# Editing a nanobody against a nicotinate-nucleotide adenylyltransferase

The target is a probable nicotinate-nucleotide adenylyltransferase from Pseudomonadota: MSKPLGILGGTFDPIHYGHLRPAQEVLRALDLAEVRVVPAANPPHRRAPLATAVQRLRMAELAVGEFPGLRVDDREIKRGGPSYTVLTLASLREELGDRPLCLLLGLDAFEGLESWHQWQRLPELAHIVVMTRPGWSLPAAEDLPTWARGRLAPAAGDLALASAGKLYFQTVTPQDISATRIREAIARSEPVDGLLPPAVLGYLRANRIYLNREN

The starting binder is a 124-residue nanobody: EVQLLESGGGEVQPGGSLRLSCAASGFTISFSRMSWYRQAPGKQREWVSYIRLGGRTGYAESVKGRFTISRDNAKNTLYLQMSSLRAEDTAVYYCAKSISPDGPFDYDLIIPVWGQGTLVTVKP

Predicted complex (target, then binder):
């Protein structure tokens, strides 16, 4: 089978090294062909992002310039409507046939998975790869829901052997970076150097994004 | 539909113990990040404790060593064991399903749901 393709979805308000560095680590650890960075148009069940969808897409495009193997995919913005992951994966499956797909999630997102729109279809469309910090331990099998127990992949190589259906936990280097802290720091004229790519910071400054933010 | 139903509150003497329960429905508790919060009269709601997928826990400094968060996965129920209770622990206690509001991976998340709360009164 072709090398697996990673999918990193998110609001990216803004994209930062807390998104990019773990994605690059997973790209290498799982021998992915690439990671598609997929900005949301209209994140469901959230307050609207402060930056516009066009701005968030542009920042993502600038950011991946620093990261070989990461590519922006604008399908959610082009589609419009609520940005449901199931629709994104369904469209990728239609485009790519039986190519292995890896949906990349942080642990916080994974802990909310049963709340996602049509979440039970997600393992049918992709592998689920959960990014964890060092020291995290896989729970005992009885502490996993039934849908997850039969899906655990013993090794990264197993993800290349099927198009979908596996669950894998990948340790990544922790990044003490959040979009909320970046937005708040910019609103207070505090430094954010080193938290996100310089090209993204340049775009933020040039377009006065996140200035005068209110909680 | 996600629902959280707290119980086990009541009146207790200083130094006493109580166990709070939170029955969850509409989702799998062992697969979720769960929290306890409390709100004393006239005060803001404050975080007390969490438990995550994988069993990692955390506690506010004011309750560390006295309170223990746990869960019974078979009953889909969260617990807060409270001991060495003090007057300042008097509050309405709420359980919550916690969701990160900021991350590259949370655009499908549901806004957290709170229960009605259960009152704990520690007598002076």
């Amino acid at each position: 089978m072709s090398k697996p393709l990673g999918i990193l979805g998110g609001t990216f308000d803004p994209i930062h090294y807390g998104h990019l560095r773990p994605a690059q680590e997973v790209l290498r650890a799982l021998d992915l062909a690439e990671v598609r960075v997929v900005p949301a148009a209209n994140p469901p069940h959230r307050r609207a992002p402060l930056a516009t969808a066009v701005q968030r897409l542009r920042m993502a495009e600038l950011a991946v310039g620093e990261f070989p193997g990461l590519r922006v995919d604008d399908r959610e913005i082009k589609r419009g409507g609520p940005s449901y992951t199931v629709l994104t994966l369904a469209s990728l499956r239609e485009e790519l046939g039986d190519r292995p797909l890896c949906l990349l999630l942080g642990l916080d997102a994974f802990e909310g998975l049963e709340s996602w729109h049509q979440w039970q279809r997600l393992p049918e469309l992709a592998h689920i790869v959960v990014m964890t910090r060092p020291g995290w331990s896989l729970p005992a099998a009885e502490d996993l829901p039934t849908w997850a127990r039969g899906r655990l992949a013993p090794a990264a190589g197993d993800l290349a052997l099927a198009s979908a259906g596996k669950l894998y936990f990948q340790t990544v280097t922790p990044q003490d970076i959040s979009a909320t802290r970046i937005r708040e720091a910019i609103a207070r004229s505090e430094p954010v150097d080193g938290l996100l790519p310089p090209a993204v910071l340049g775009y933020l400054r040039a377009n006065r994004i996140y200035l005068n933010r209110e909680n | 539909e996600v629902q959280l139903l707290e119980s086990g509150g009541g009146e207790v003497q200083p130094g006493g113990s109580l166990r709070l329960s939170c029955a969850a429905s509409g989702f799998t508790i062992s697969f979720s990040r769960m929290s306890w919060y409390r709100q004393a009269p006239g005060k803001q709601r404050e975080w007390v404790s969490y438990i995550r997928l994988g069993g990692r826990t955390g506690y506010a400094e004011s309750v560390k060593g006295r309170f223990t968060i746990s869960r019974d996965n078979a009953k889909n129920t969260l617990y807060l064991q409270m001991s060495s209770l003090r007057a300042e622990d008097t509050a309405v206690y709420y359980c919550a399903k916690s969701i990160s509001p900021d991350g590259p991976f949370d655009y499908d998340l549901i806004i957290p749901v709170w229960g009605q709360g259960t009152l704990v009164t520690v007598k002076p």

Residues are numbered sequentially along each chain, not by an antibody scheme. All structures and binding effects here are computed, not measured.

At the site, the binder's CDR1 and CDR2 loops meet a hydrophobic patch of target residues, including F110, W136, P139 and P145, bordered by the acidic D108, E111, E114 and D143. The long CDR3 loop reaches toward target L8 and R46. Each mutant is made from the best design so far and compared with it.

## F31I

Of the starting design and the F31I mutant, the mutant is predicted to be the far better binder. In CDR1, phenylalanine rests against target F110, P145 and W147. Isoleucine keeps the last two and trades F110 for E114, while binder D102 gains a salt bridge to target R183. A smaller, branched hydrophobe may seat more easily on this patch. F31I is carried forward.

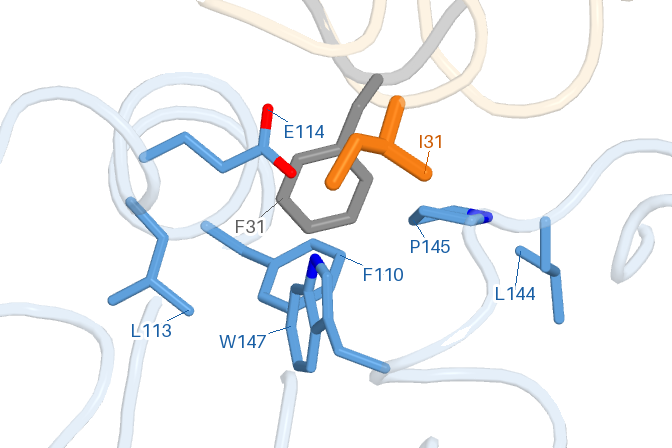
F31I, with the old side chain in gray, the new one in orange, and target residues including F110, E114, P145 and W147 in blue. These views use one predicted model apiece and draw its polar contacts as dashes; the text goes by what most predictions agree on, which may be fewer bonds.

## Y107P

Introducing Y107P leaves predicted affinity about the same. This CDR3 tyrosine contacts target G9 and T85 and hydrogen-bonds to E76, whereas proline only grazes target D108. The pose shifts, and new contacts, such as binder P101 against target R46, may offset the loss. The edit is not kept.

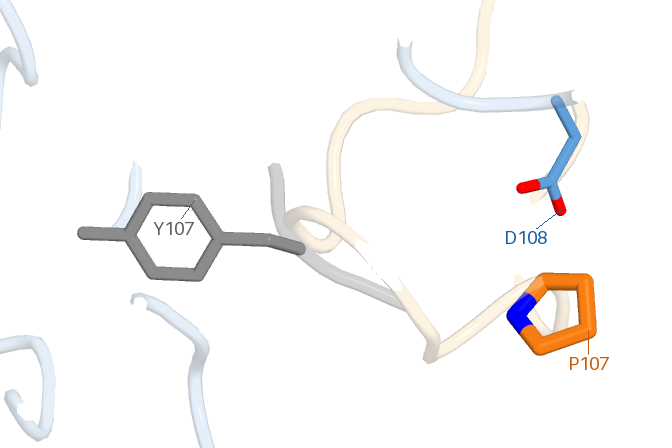
Y107P near target D108, with the old binder laid onto the new pose.

## R33E+R52Y

With R33E+R52Y, modelled binding weakens sharply. Binder R33 in CDR1 and R52 in CDR2 both touch target E111, with R52 forming a salt bridge. The mutant adopts a different pose, in which E33 pairs with target R47 and Y52 hydrogen-bonds to target R183. Removing two positive charges and adding a negative one probably spoils the match to the acidic helix. Both edits are dropped.

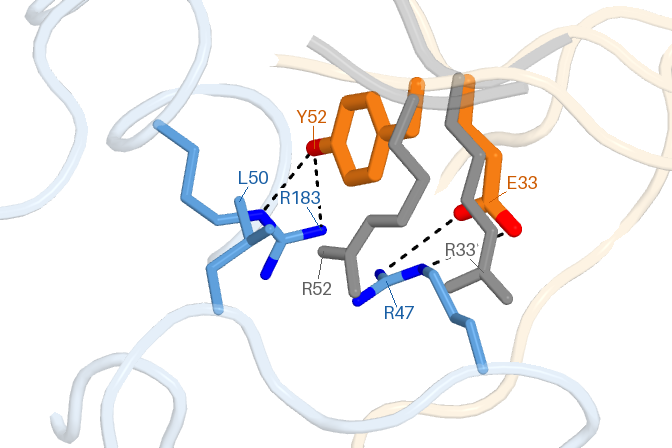
R33E+R52Y with target R47, L50 and R183, the old binder overlaid on the new pose.

## L53F+F105D

Between the best design so far and L53F+F105D, the prediction favors the mutant. In CDR2, F53 preserves the backbone hydrogen bonds to target E111 and W136, gives up L107 and reaches L144 and F169. In CDR3, D105 exchanges largely hydrophobic contacts for hydrogen bonds to target H16 and H19. Fuller packing, the new polar bonds or both could account for the gain. Both edits are carried forward.

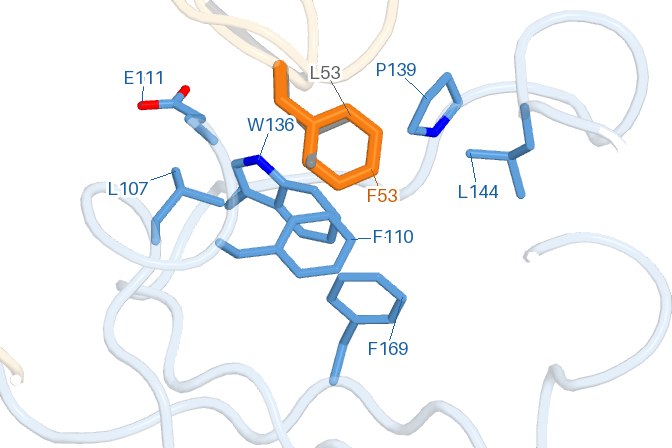
L53F among target F110, W136, P139, L144 and F169.

## T28K+D102Y

Introducing T28K+D102Y lowers predicted affinity. In CDR1, lysine loses threonine's hydrogen bonds to target E114 and brings a positive charge near target R149. In CDR3, Y102 finds target G10 and P44, where aspartate had no steady partner, but the pose shifts and binder I31 loses some packing. Lost bonds and repulsion are plausible costs, though neither edit is tested alone. The pair is set aside.

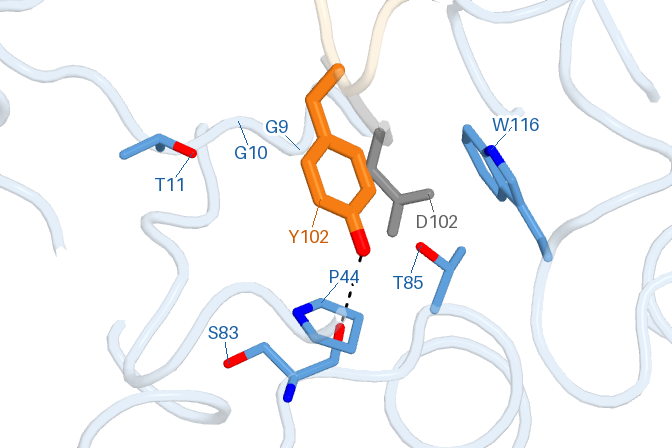
D102Y with nearby target residues including G10, P44 and T85.

## S100Y+D108G

With S100Y+D108G, computed binding holds roughly steady. Both CDR3 residues make only glancing contact beforehand. The new tyrosine lies against target D108, while the glycine has no lasting partner. As the pose shifts, binder Y107 gains a hydrogen bond to target D13 and binder D105 loses one to target H16, perhaps an even trade. Neither edit is kept.

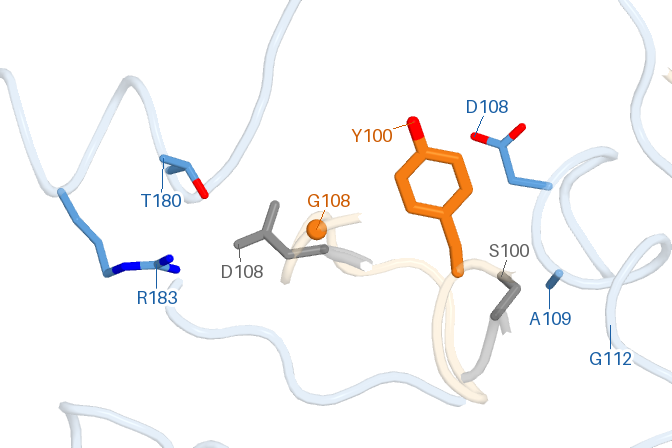
The binder's S100Y+D108G beside target D108, A109, T180 and R183.

## P104G+Y107D

Set against the best design so far, P104G+Y107D is the better predicted binder. Neither CDR3 position has a steady contact going in. Now D107 sits against target S178 and A179 and hydrogen-bonds to the A179 backbone, while G104 brushes target G9 and G10.

The pose shifts, and binder D102 and G103 gain hydrogen bonds to the backbones of target T85 and G10, respectively. Glycine's flexibility may let the loop settle, although its contribution cannot be separated from the aspartate's. Both edits are carried forward.

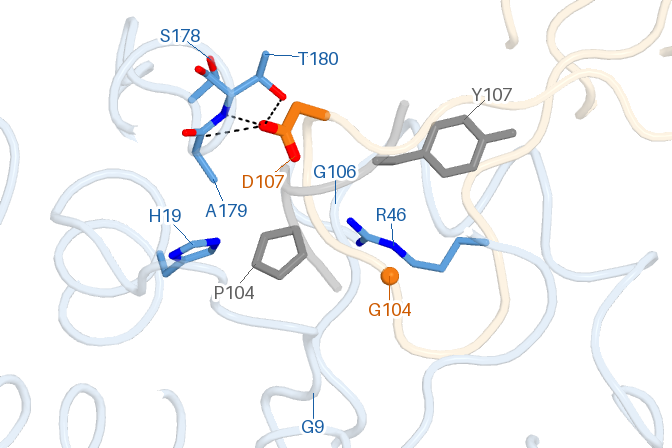
P104G+Y107D with target G9, S178, A179 and T180.

## D105H

Introducing D105H makes little difference to expected affinity. The CDR3 aspartate hydrogen-bonds to target H19 and the F12 backbone. Histidine instead bonds to the backbones of target G9, L104 and G106 and leans on L8. One polar network seems able to replace the other, and D105 stays.

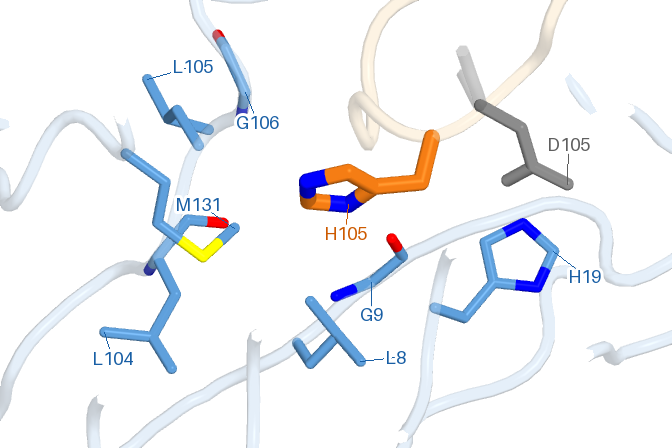
D105H among target L8, G9, H19, L104 and G106.

## F27V+D102Y

With F27V+D102Y, predicted binding weakens. Position 27 in CDR1 only skims target E114 either way. Binder D102, however, now hydrogen-bonds to both the side chain and backbone of target T85. Tyrosine gives those up for a bond to target E76, and binder I31 loses touch with target W147. Both mutants containing D102Y fare worse, which hints that the ring fits poorly, but each carries a second edit. The pair is dropped.

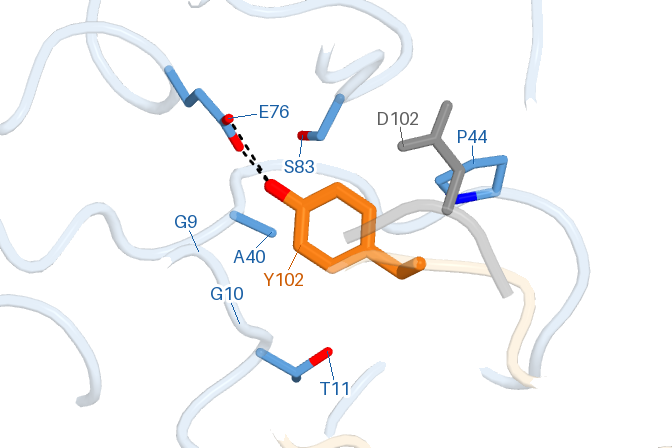
D102Y with target G10, A40, P44, E76 and S83.

## I31L+P101G

Of the best design so far and I31L+P101G, the former is expected to bind better. In CDR1, leucine keeps isoleucine's hydrophobic partners but loses target E114. Position 101 in CDR3 makes only light contact either way, yet neighboring S100 loses its backbone hydrogen bond to target W116. Altered branching or a looser loop could be responsible. Neither edit is kept.

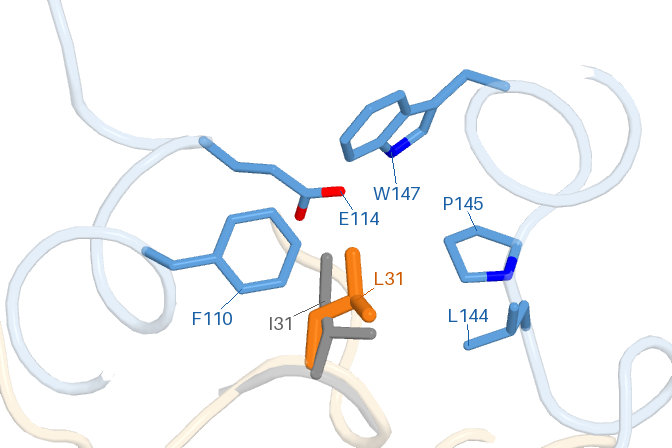
I31L against target F110, E114, P145 and W147.

## S32D+D105N

Introducing S32D+D105N reduces modelled affinity. In CDR3, N105 loses the bond to target F12 and takes up backbone bonds much like those of the tolerated histidine. In CDR1, position 32 hardly contacts target E111 before or after, but aspartate puts a negative charge near it. That may be the cost, though the contacts do not settle the matter. Both edits are discarded.

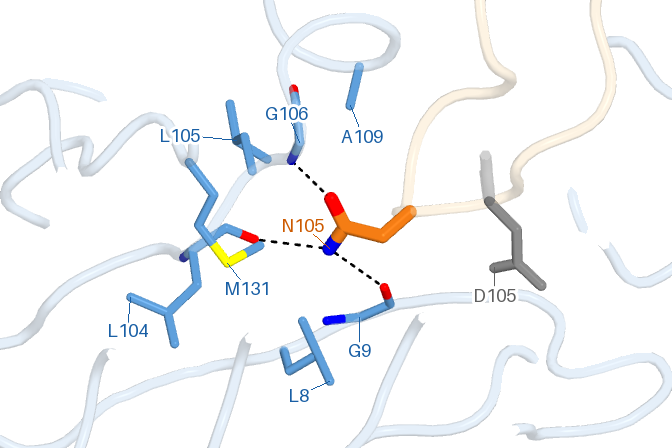
D105N among target L8, G9, L104, L105 and G106.

## R56E+G103S

With R56E+G103S, predicted binding stays about level. The CDR2 edit removes a positive charge near target R133. In CDR3, S103 retains the backbone bond to target G10 and adds a hydrogen bond to T11. Both changes look helpful, so the contacts do not explain the flat result. The best design so far is unchanged.

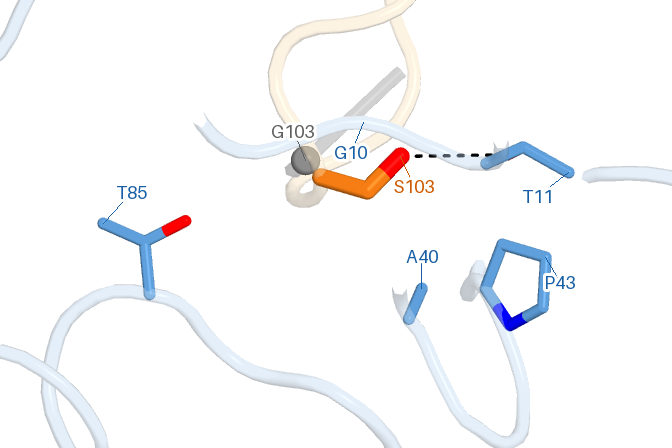
G103S beside target G10, T11 and T85.

## R52N

Compared with R52N, the best design so far is by far the stronger predicted binder. The CDR2 arginine lies against target L107 and forms salt bridges with D108 and E111. Asparagine, shorter and neutral, makes neither bridge, and binder D105 also loses its hold on target H19. This single edit suggests that reach and positive charge matter greatly here. R52 stays.

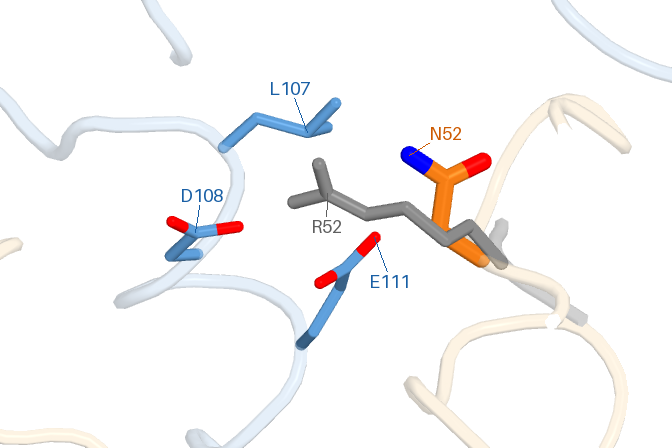
R52N facing target L107, D108 and E111.

## F53L+D102G

Introducing F53L+D102G greatly decreases computed affinity. In CDR2, leucine no longer reaches target L144 and F169. In CDR3, glycine loses aspartate's bonds to target T85 and its packing against P44, Y84 and W116. Binder S100, G103 and D105 lose hydrogen bonds too. Two parts of the interface suffer at once, so the loss cannot be assigned to one edit. Neither is kept.

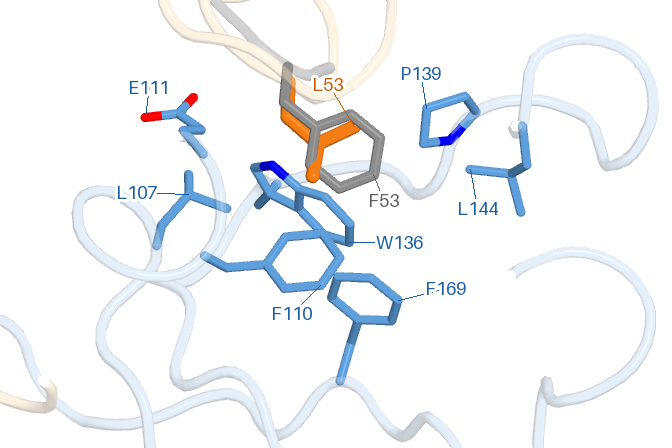
F53L with target F110, W136, P139, L144 and F169.

## S98R+S100V

With S98R+S100V, predicted binding improves. Both edits are in CDR3. Position 98 has no steady target contact before or after, and valine keeps serine's contacts with target D108, A109 and W116. Elsewhere, binder K97 and D102 gain hydrogen bonds to target E111 and H45, respectively, while binder R33 and R52 lose their salt bridges to target D108. These trades offer no clear explanation, though a change in loop shape is possible. Both edits are carried forward.

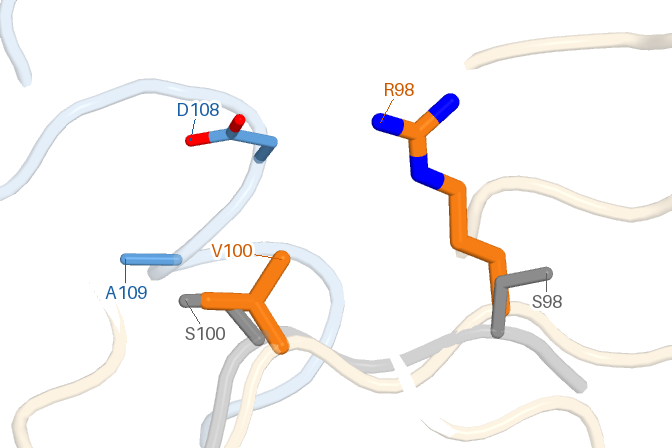
S98R+S100V with target D108 and A109.

## S32N+F53Y

Of the best design so far and S32N+F53Y, the mutant is predicted to bind far more weakly. N32 in CDR1 remains at the fringe of the interface. Y53 in CDR2 keeps most of phenylalanine's contacts but loses target L107, and binder K97, I99 and G103 lose contacts as well. Placing a hydroxyl in a hydrophobic patch may be costly, though S32N could contribute. The pair is dropped.

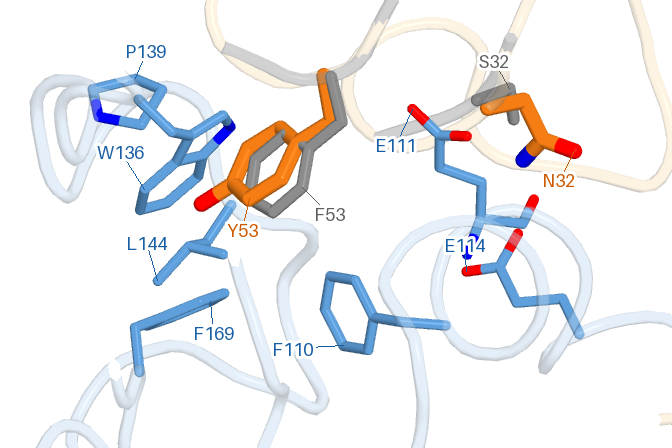
S32N+F53Y with target F110, E111, E114, W136 and F169.

## The best design overall

The best design carries F31I+L53F+S98R+S100V+P104G+F105D+Y107D. It is predicted to bind far better than the start, with a confidently modelled interface.

Its sequence is: EVQLLESGGGEVQPGGSLRLSCAASGFTISISRMSWYRQAPGKQREWVSYIRFGGRTGYAESVKGRFTISRDNAKNTLYLQMSSLRAEDTAVYYCAKRIVPDGGDDDDLIIPVWGQGTLVTVKP

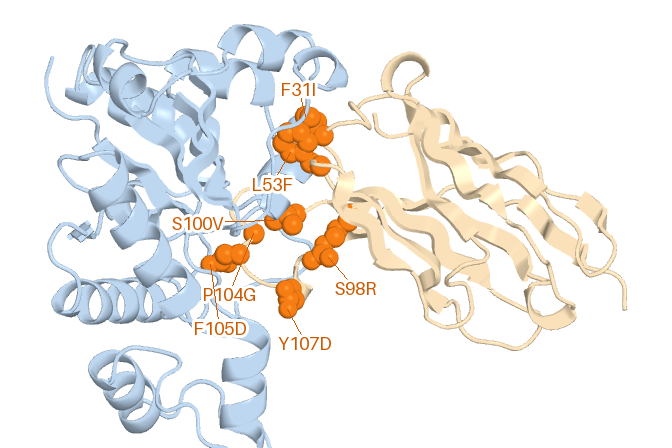
The whole final complex, with the target in pale blue, the binder in pale orange and side chains that differ from the start as orange spheres.

## What this target wants from a binder

The predictions favor well-fitted hydrophobic side chains on the patch around target F110: isoleucine at binder position 31 and phenylalanine at 53. At the acidic rim, they favor a long, positive side chain at binder position 52, where arginine pairs with target E111, and a small hydrogen-bonding one at 28, where threonine meets target E114. The evidence is most direct for I31 and R52, each isolated by a single edit.

In CDR3, the favored designs use compact polar residues, notably binder D102 against target T85. Binder position 105 accepts either aspartate or histidine. G104 with D107, and R98 with V100, are supported only as pairs.

Above all, the predictions argue against removing the binder's R52 or restoring the bulky ring at 31. With less certainty, because these edits come in pairs, they also disfavor acids at 32 or 33, lysine at 28, leucine or tyrosine at 53, and tyrosine or glycine at 102.